# Mutating a helical minibinder against a nucleotidyltransferase domain protein

The target is a nucleotidyltransferase domain protein from Betaproteobacteria. Its binding site combines a largely hydrophobic helix face with neighbouring loops and several acidic side chains.

Target sequence: MAWIDEAALCLTGKLPEGSRLIVFGSQARGDARLDSDVDLLVIEPEVSNRFAEMARISTLLGQKLIPADVVVLSAAAFERQKSIINTLAWRADREGSLHEFAA

Starting minibinder, 86 residues: SEERRRREKKIVRNLAKLLEMAGGTPANEPERIRGQMPDFIRILKGLKEVIQRLIRIADPEIRRALEALEEMASALIRAFEAANRQ

Co-folded model of the target and the binder:
């Protein structure tokens, strides 16, 4: 709960315009155990190197001790994958909670 | 504190996943990363710096895990640098 706001604040202004955050996993189910991973899906309009972007975001969050397991998808990949059962996008779409950045 | 130690454990787990992903990518998809070697090297060095900063402030148990991750990151950097030189 509390660290979701920390993550959003930390990433404000650090993501491409049009990016979305989906919080899923234990947070989406209402099971916010301190020892569980919390999955954070960052959807960006375009992604040229997924690993590089995941590492960049994880570095920003890690410097502030925010324990988010981050995955990045392009908007196109998310749209394609959310219809495919048991993919990450499918689970995020069904279990996740959208977090909107303040404008 | 207990909250901070829990956060540190989760961060270690997340960093380990990233390093495993980086280490597995060359074996599975070598053509996709061949032209991206300099970017991967820079990214791994950035991750190593985060690990080093966390080592200075972490509890002893967490520090040992972070030191292992630092060695893994260093080994990956050396491997990617060697591959980039041919």
């Amino acid at each position: 709960m509390a660290w979701i706001d920390e993550a959003a604040l930390c990433l404000t202004g650090k993501l491409p315009e049009g990016s979305r955050l989906i919080v899923f996993g234990s947070q989406a189910r209402g099971d916010a155990r301190l020892d569980s991973d919390v999955d954070l899906l960052v959807i960006e309009p375009e992604v040229s190197n997924r690993f590089a972007e995941m590492a960049r975001i994880s570095t920003l969050l890690g410097q502030k001790l925010i324990p988010a397991d981050v995955v990045v998808l392009s908007a196109a990949a998310f749209e394609r994958q959310k219809s495919i059962i048991n993919t990450l996008a499918w689970r995020a779409d069904r279990e996740g909670s959208l977090h909107e950045f303040a404008a | 504190s207990e909250e901070r130690r829990r956060r540190e454990k989760k961060i270690v787990r997340n960093l380990a996943k990233l390093l495993e992903m980086a280490g597995g990518t060359p074996a599975n998809e070598p053509e996709r990363i061949r032209g991206q070697m300099p970017d991967f090297i820079r990214i791994l060095k950035g991750l190593k710096e985060v690990i080093q900063r966390l080592i200075r402030i972490a509890d002893p148990e967490i520090r040992r895990a972070l030191e292992a991750l630092e060695e893994m990151a260093s080994a990956l950097i050396r491997a990617f640098e060697a591959a980039n030189r041919q």

All structures and binding effects described here come from computational models of the complex, not from measurements.

The binder's first helix runs from target L65, I66 and P67 to target F51 and M54, while its second lies along target N49, A52 and T59. Each variant is compared with the reference, the best design up to that point, beginning with the starting sequence.

## K17Y

K17Y is predicted to be deleterious. Binder K17, on the first helix, forms a salt bridge with target D69, whereas the tyrosine variant cannot be placed reliably on the target. Losing the positive charge beside this acidic loop residue is a likely cause.

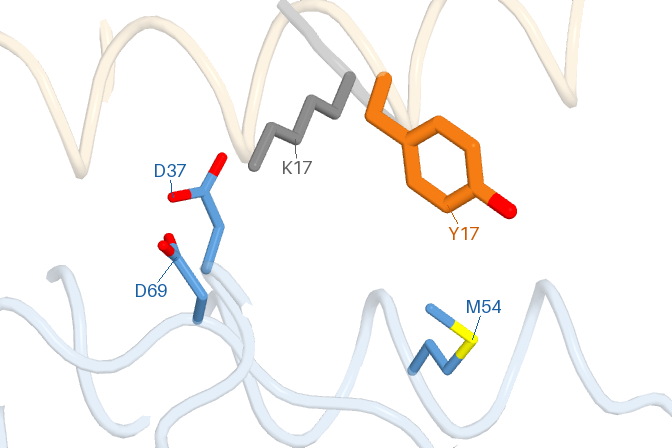
K17Y, with the old side chain in gray, the new one in orange and target D37, M54 and D69 in blue. Only one of the repeated predictions is pictured each time, with dashes for its possible hydrogen bonds; the text follows the consensus of the predictions, so the two can differ.

## I43F

On the second helix, I43F is predicted to destabilize the complex. The isoleucine rests against target A52, and with phenylalanine the binding mode becomes uncertain. A bulky, rigid ring may not fit this close to the target helix.

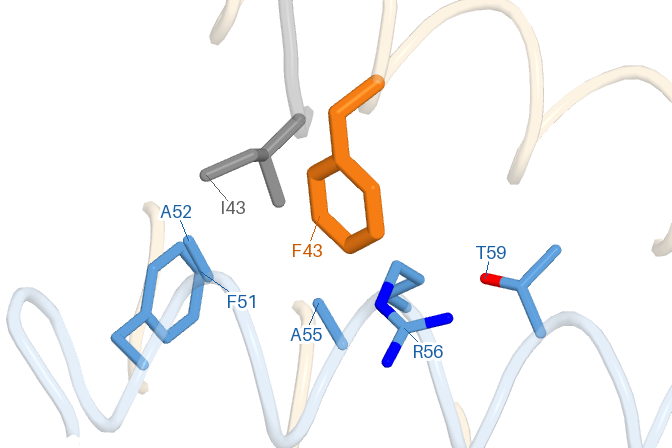
I43F beside target F51, A52, A55, R56 and T59.

## T25E

The predicted effect of T25E is neutral, so threonine stays. Binder T25, on the first helix, has no consistent target contact, which may explain why an added charge matters little. The variant's placement is too uncertain to assign the glutamate any partner.

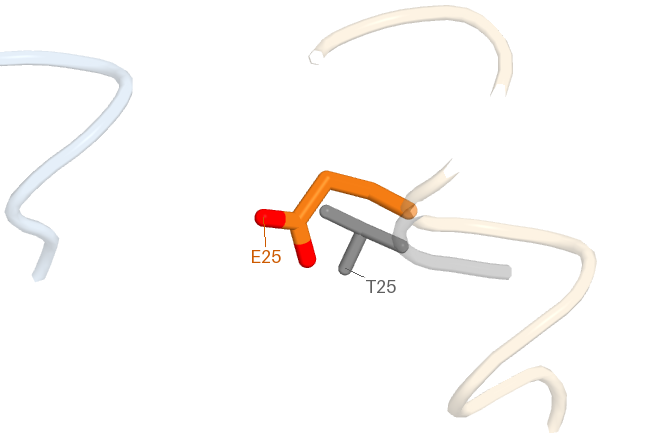
T25E, with no target residue close enough to be drawn.

## R6I

R6I is predicted to be neutral and is not kept. Binder R6 only grazes target L34 from the first helix, so there is probably little to lose. The model does not establish where the isoleucine would sit against the target.

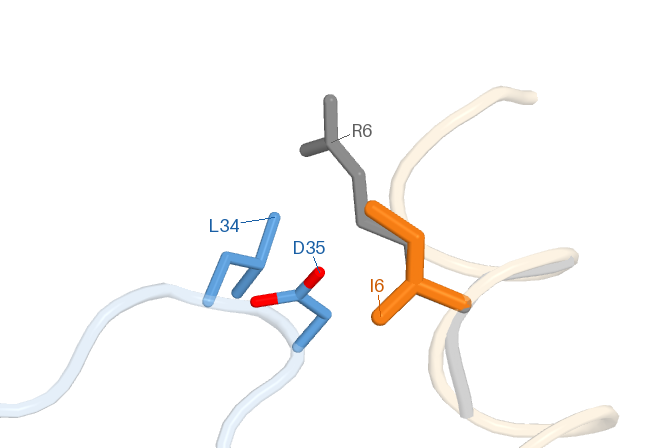
R6I near target L34 and D35.

## K17R, A22S and F40D

Together, K17R, A22S and F40D are predicted to be deleterious. In the reference, binder K17 pairs with target D69, while binder A22 and F40 both touch target F51; the variant has no dependable binding geometry. Arginine preserves the charge, so suspicion falls on the polar groups introduced beside an aromatic ring, although the three effects cannot be separated.

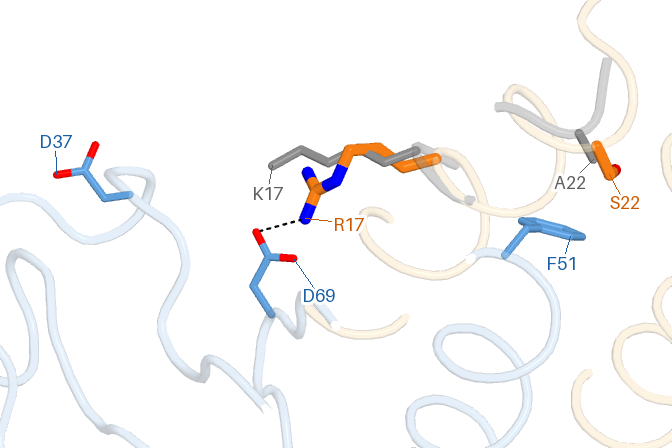
K17R and A22S with target D37, F51 and D69.

## Q36M

Q36M is predicted to destabilize the complex. Binder Q36, on the second helix, hydrogen-bonds to target N49. Methionine has a similar length but lacks the amide, which may be why the variant finds no well-defined position.

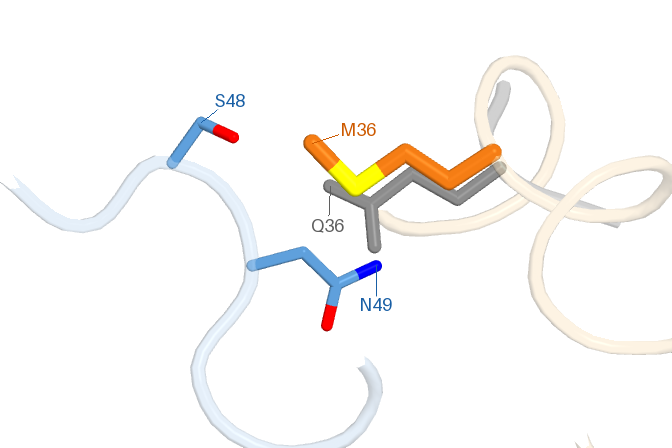
Q36M, laid onto the reference pose, near target S48 and N49.

## E3A, E8D and L18F

The combination of E3A, E8D and L18F is predicted to be deleterious. Neither binder glutamate engages the target consistently, but binder L18 lies against target M54. Crowding by phenylalanine is a plausible explanation, though the variant's contacts are unresolved and the other two mutations may contribute.

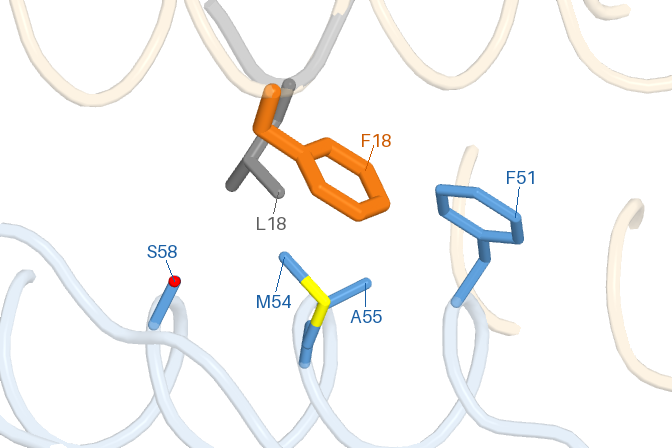
L18F among target F51, M54, A55 and S58.

## E3V, E8F and K17N

A variant carrying E3V, E8F and K17N is predicted to destabilize the complex. Of these binder positions, only 17 has a steady partner, target D69, and asparagine is short and uncharged. The variant docks ambiguously, as K17Y does, which is consistent with a need for the salt bridge without isolating it.

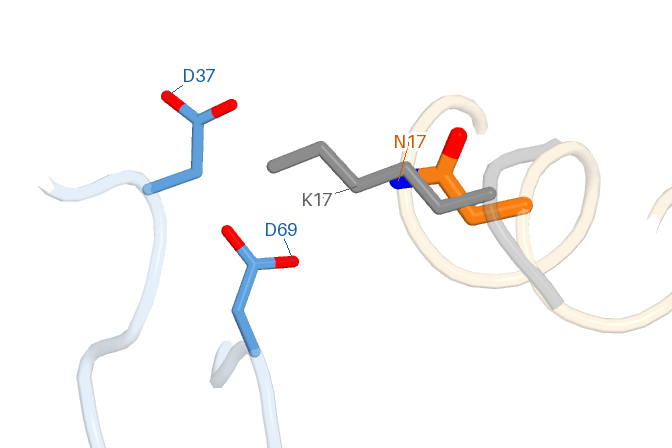
K17N near target D37 and D69.

## L18Q

L18Q is predicted to be deleterious. It swaps the leucine that meets target M54 for a polar amide, and no convincing bound arrangement remains. Burying an amide without hydrogen-bond partners is costly, so this first-helix position probably needs a nonpolar side chain.

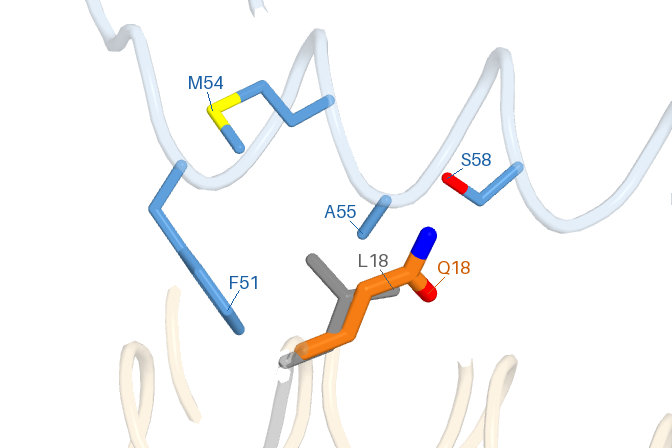
L18Q, laid onto the reference pose, with target F51, M54, A55 and S58.

## R7H

The mutation R7H is predicted to destabilize the complex. Binder R7, early in the first helix, forms a salt bridge with target E6, hydrogen-bonds to the backbone of target L65 and leans on target P67. The variant's contacts cannot be assigned, but a shorter, mostly uncharged histidine seems unlikely to fill all these roles.

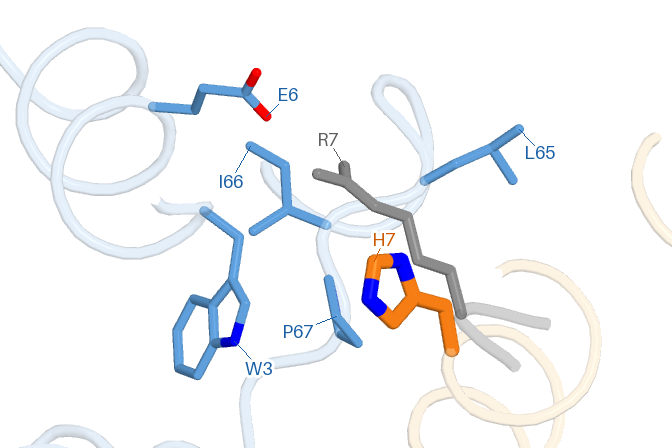
R7H with target W3, E6, L65, I66 and P67.

## F40Y

F40Y is predicted to be beneficial, and this variant becomes the reference. Tyrosine keeps the packing that phenylalanine makes against target F51, and farther along the second helix binder R53 gains a contact with target Q63. The hydroxyl may suit the polar edge of the site, though no new hydrogen bond appears that would explain the gain.

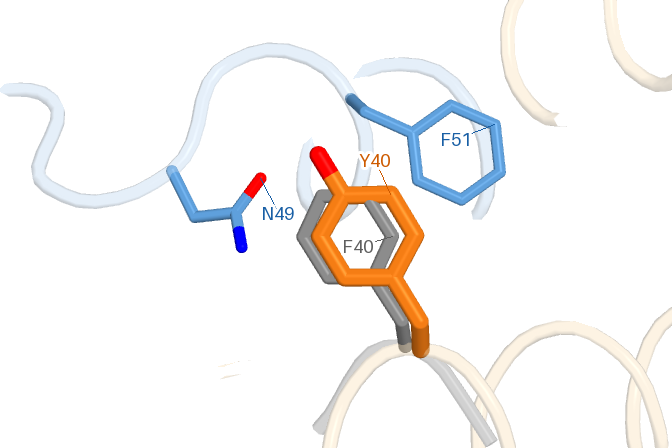
F40Y beside target N49 and F51.

## Y40V

At the same position, Y40V is predicted to be deleterious. It removes the ring that meets target F51, and the binder's placement becomes doubtful. Valine is probably too short to bridge the gap, and a preference for an aromatic ring also fits the earlier variant containing F40D.

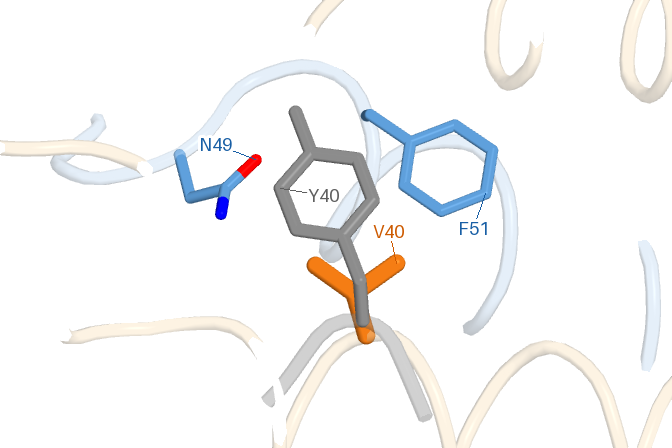
Y40V beside target N49 and F51.

## K10H

K10H is predicted to destabilize the complex. In the current reference, binder K10 reaches from the first helix to form a salt bridge with target D39 while lying against target P67. The histidine variant yields no trustworthy geometry, suggesting that lysine's reach, charge or both matter here.

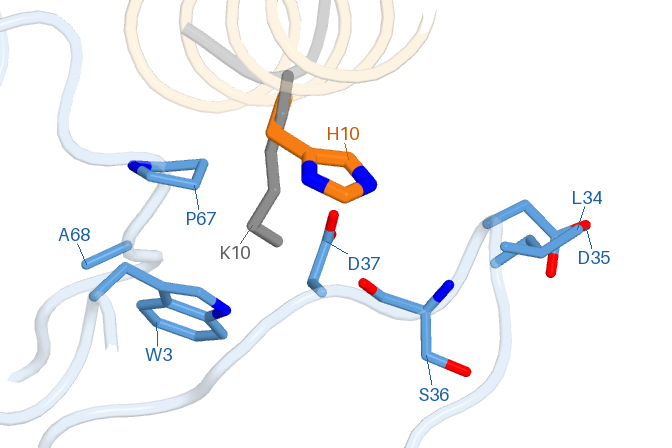
K10H near target W3, L34, D37 and P67.

## R4L

R4L is predicted to be neutral, and arginine is retained. Either side chain only brushes target L65. This position near the binder's N terminus seems too peripheral for extra hydrophobicity to pay off.

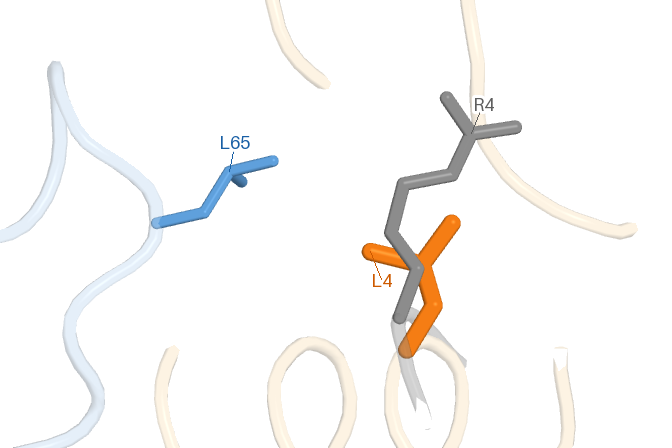
R4L near target L65.

## R7W

The prediction for R7W is deleterious. Binder R7 pairs with target E6 and contacts target P67 in the reference, while the tryptophan variant has no clear binding mode. Together with R7H, this suggests that a ring, small or large, cannot replace a long, positively charged side chain.

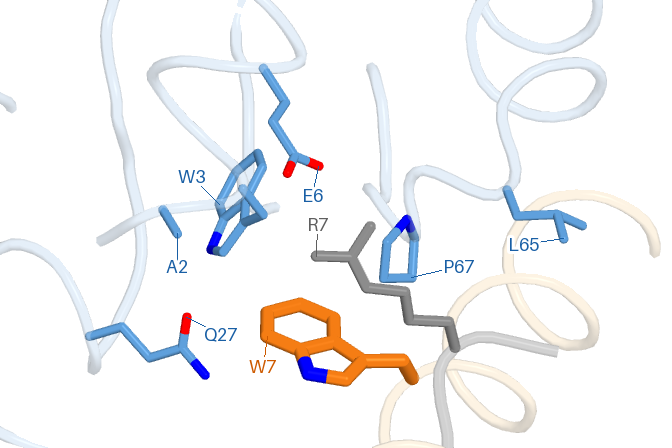
R7W with target W3, E6, L65 and P67.

## V50L

V50L is predicted to stabilize the complex and is carried forward. On the second helix, valine touches target T59, whereas leucine reaches target G62 and Q63; binder R53 meanwhile loses its packing against that glutamine. Glycine leaves a hollow on a helix surface, which the longer leucine may fill. Leucine also favors helical structure more than valine does.

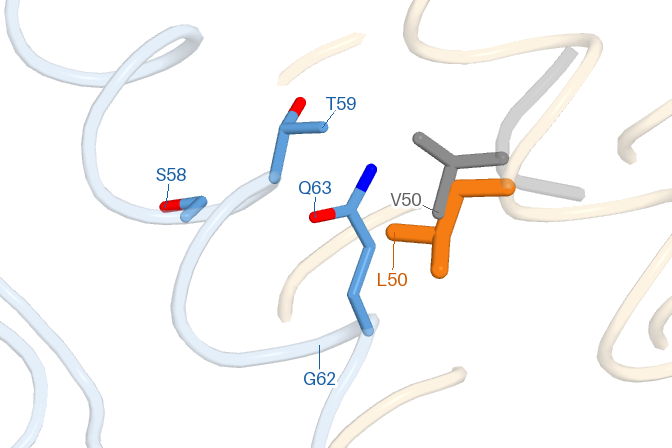
V50L facing target S58, T59, G62 and Q63.

## E8L

On the first helix, E8L is predicted to be beneficial and joins the reference. The glutamate has no lasting target contact and the leucine only skims target L65, so contacts hardly explain the result. Removing a charge near a hydrophobic patch may help. E8D and E8F appear only alongside mutations of interface residues, so they reveal little about this position.

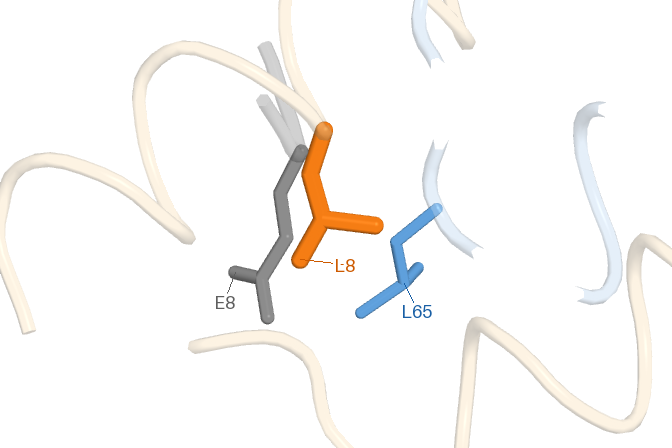
E8L near target L65.

## R53E

By itself, R53E is predicted to be neutral, leaving the reference unchanged. Arginine and glutamate both make only glancing contact with target Q63. Tolerance of a charge reversal suggests that this second-helix side chain contributes little to the interface.

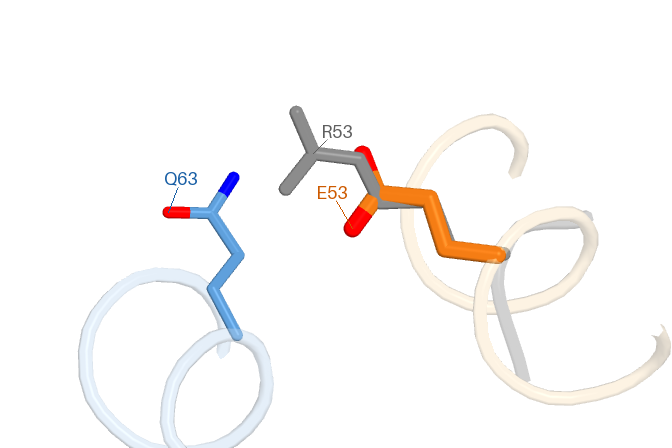
R53E near target Q63.

## I43V, R53E and I55E

Combined, I43V, R53E and I55E are predicted to stabilize the complex, and all three are kept. Binder V43 preserves the isoleucine's contacts with target F51 and A52, but meets target A55 in place of R56. Binder E53 still only grazes target Q63, and binder position 55 has no steady partner before or after.

Elsewhere, binder Q36 now hydrogen-bonds to the backbone of target S48 and rests against its former hydrogen-bond partner, N49, while binder L18 loses contact with target A55. The smaller valine may let the helices settle differently, which would agree with the poor outcome of I43F. However, only R53E has been examined alone, so the gain belongs to the combination.

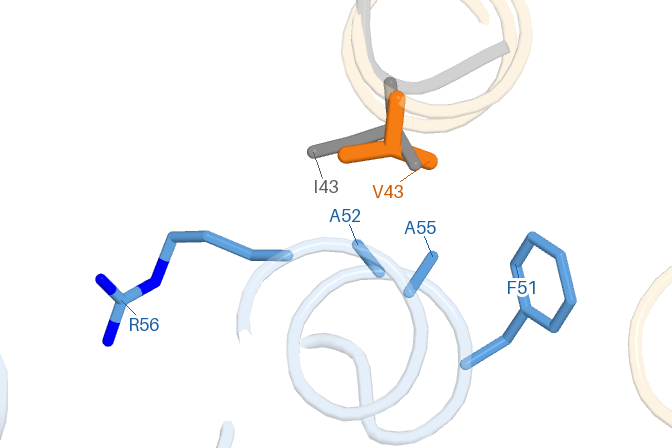
I43V beside target F51, A52, A55 and R56.

## The design with E8L, F40Y, I43V, V50L, R53E and I55E

This last variant is the best of the series and is predicted to form a far more favorable complex than the starting design.

Final sequence: SEERRRRLKKIVRNLAKLLEMAGGTPANEPERIRGQMPDYIRVLKGLKELIQELERIADPEIRRALEALEEMASALIRAFEAANRQ

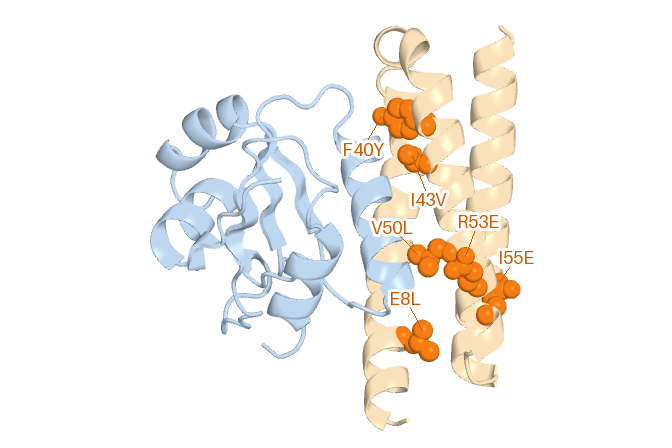
The whole final complex, with the target in pale blue, the binder in pale orange and the side chains that differ from the start as orange spheres.

## What this target wants from a binder

The predictions favor a hydrophobic core around target F51, supplied by binder L18, M21, A22, Y40, V43 and L44, with L18 and M21 also covering target M54. Position 40 does best with an aromatic ring, especially tyrosine, while position 18 suits leucine and position 43 a compact aliphatic side chain. Farther along, binder L47 meets target A55, and leucine is preferred to valine at binder position 50, opposite target T59, G62 and Q63. Binder I11 and I57 cover target L65, and leucine is favored over glutamate at nearby binder position 8.

Around this core, the models favor long, positively charged side chains on the first helix: R7 for target E6, K10 for target D39 and K17 for target D69. Amides engage the target's loop backbone, with binder N14 bonding to P67 and A68, and binder Q36 to S48.

The predictions argue against removing those positive charges or the amide at binder position 36, making position 18 polar, putting a bulky ring at 43, or giving up the ring at 40. The single mutations at peripheral binder positions 4, 6, 25 and 53 make little predicted difference.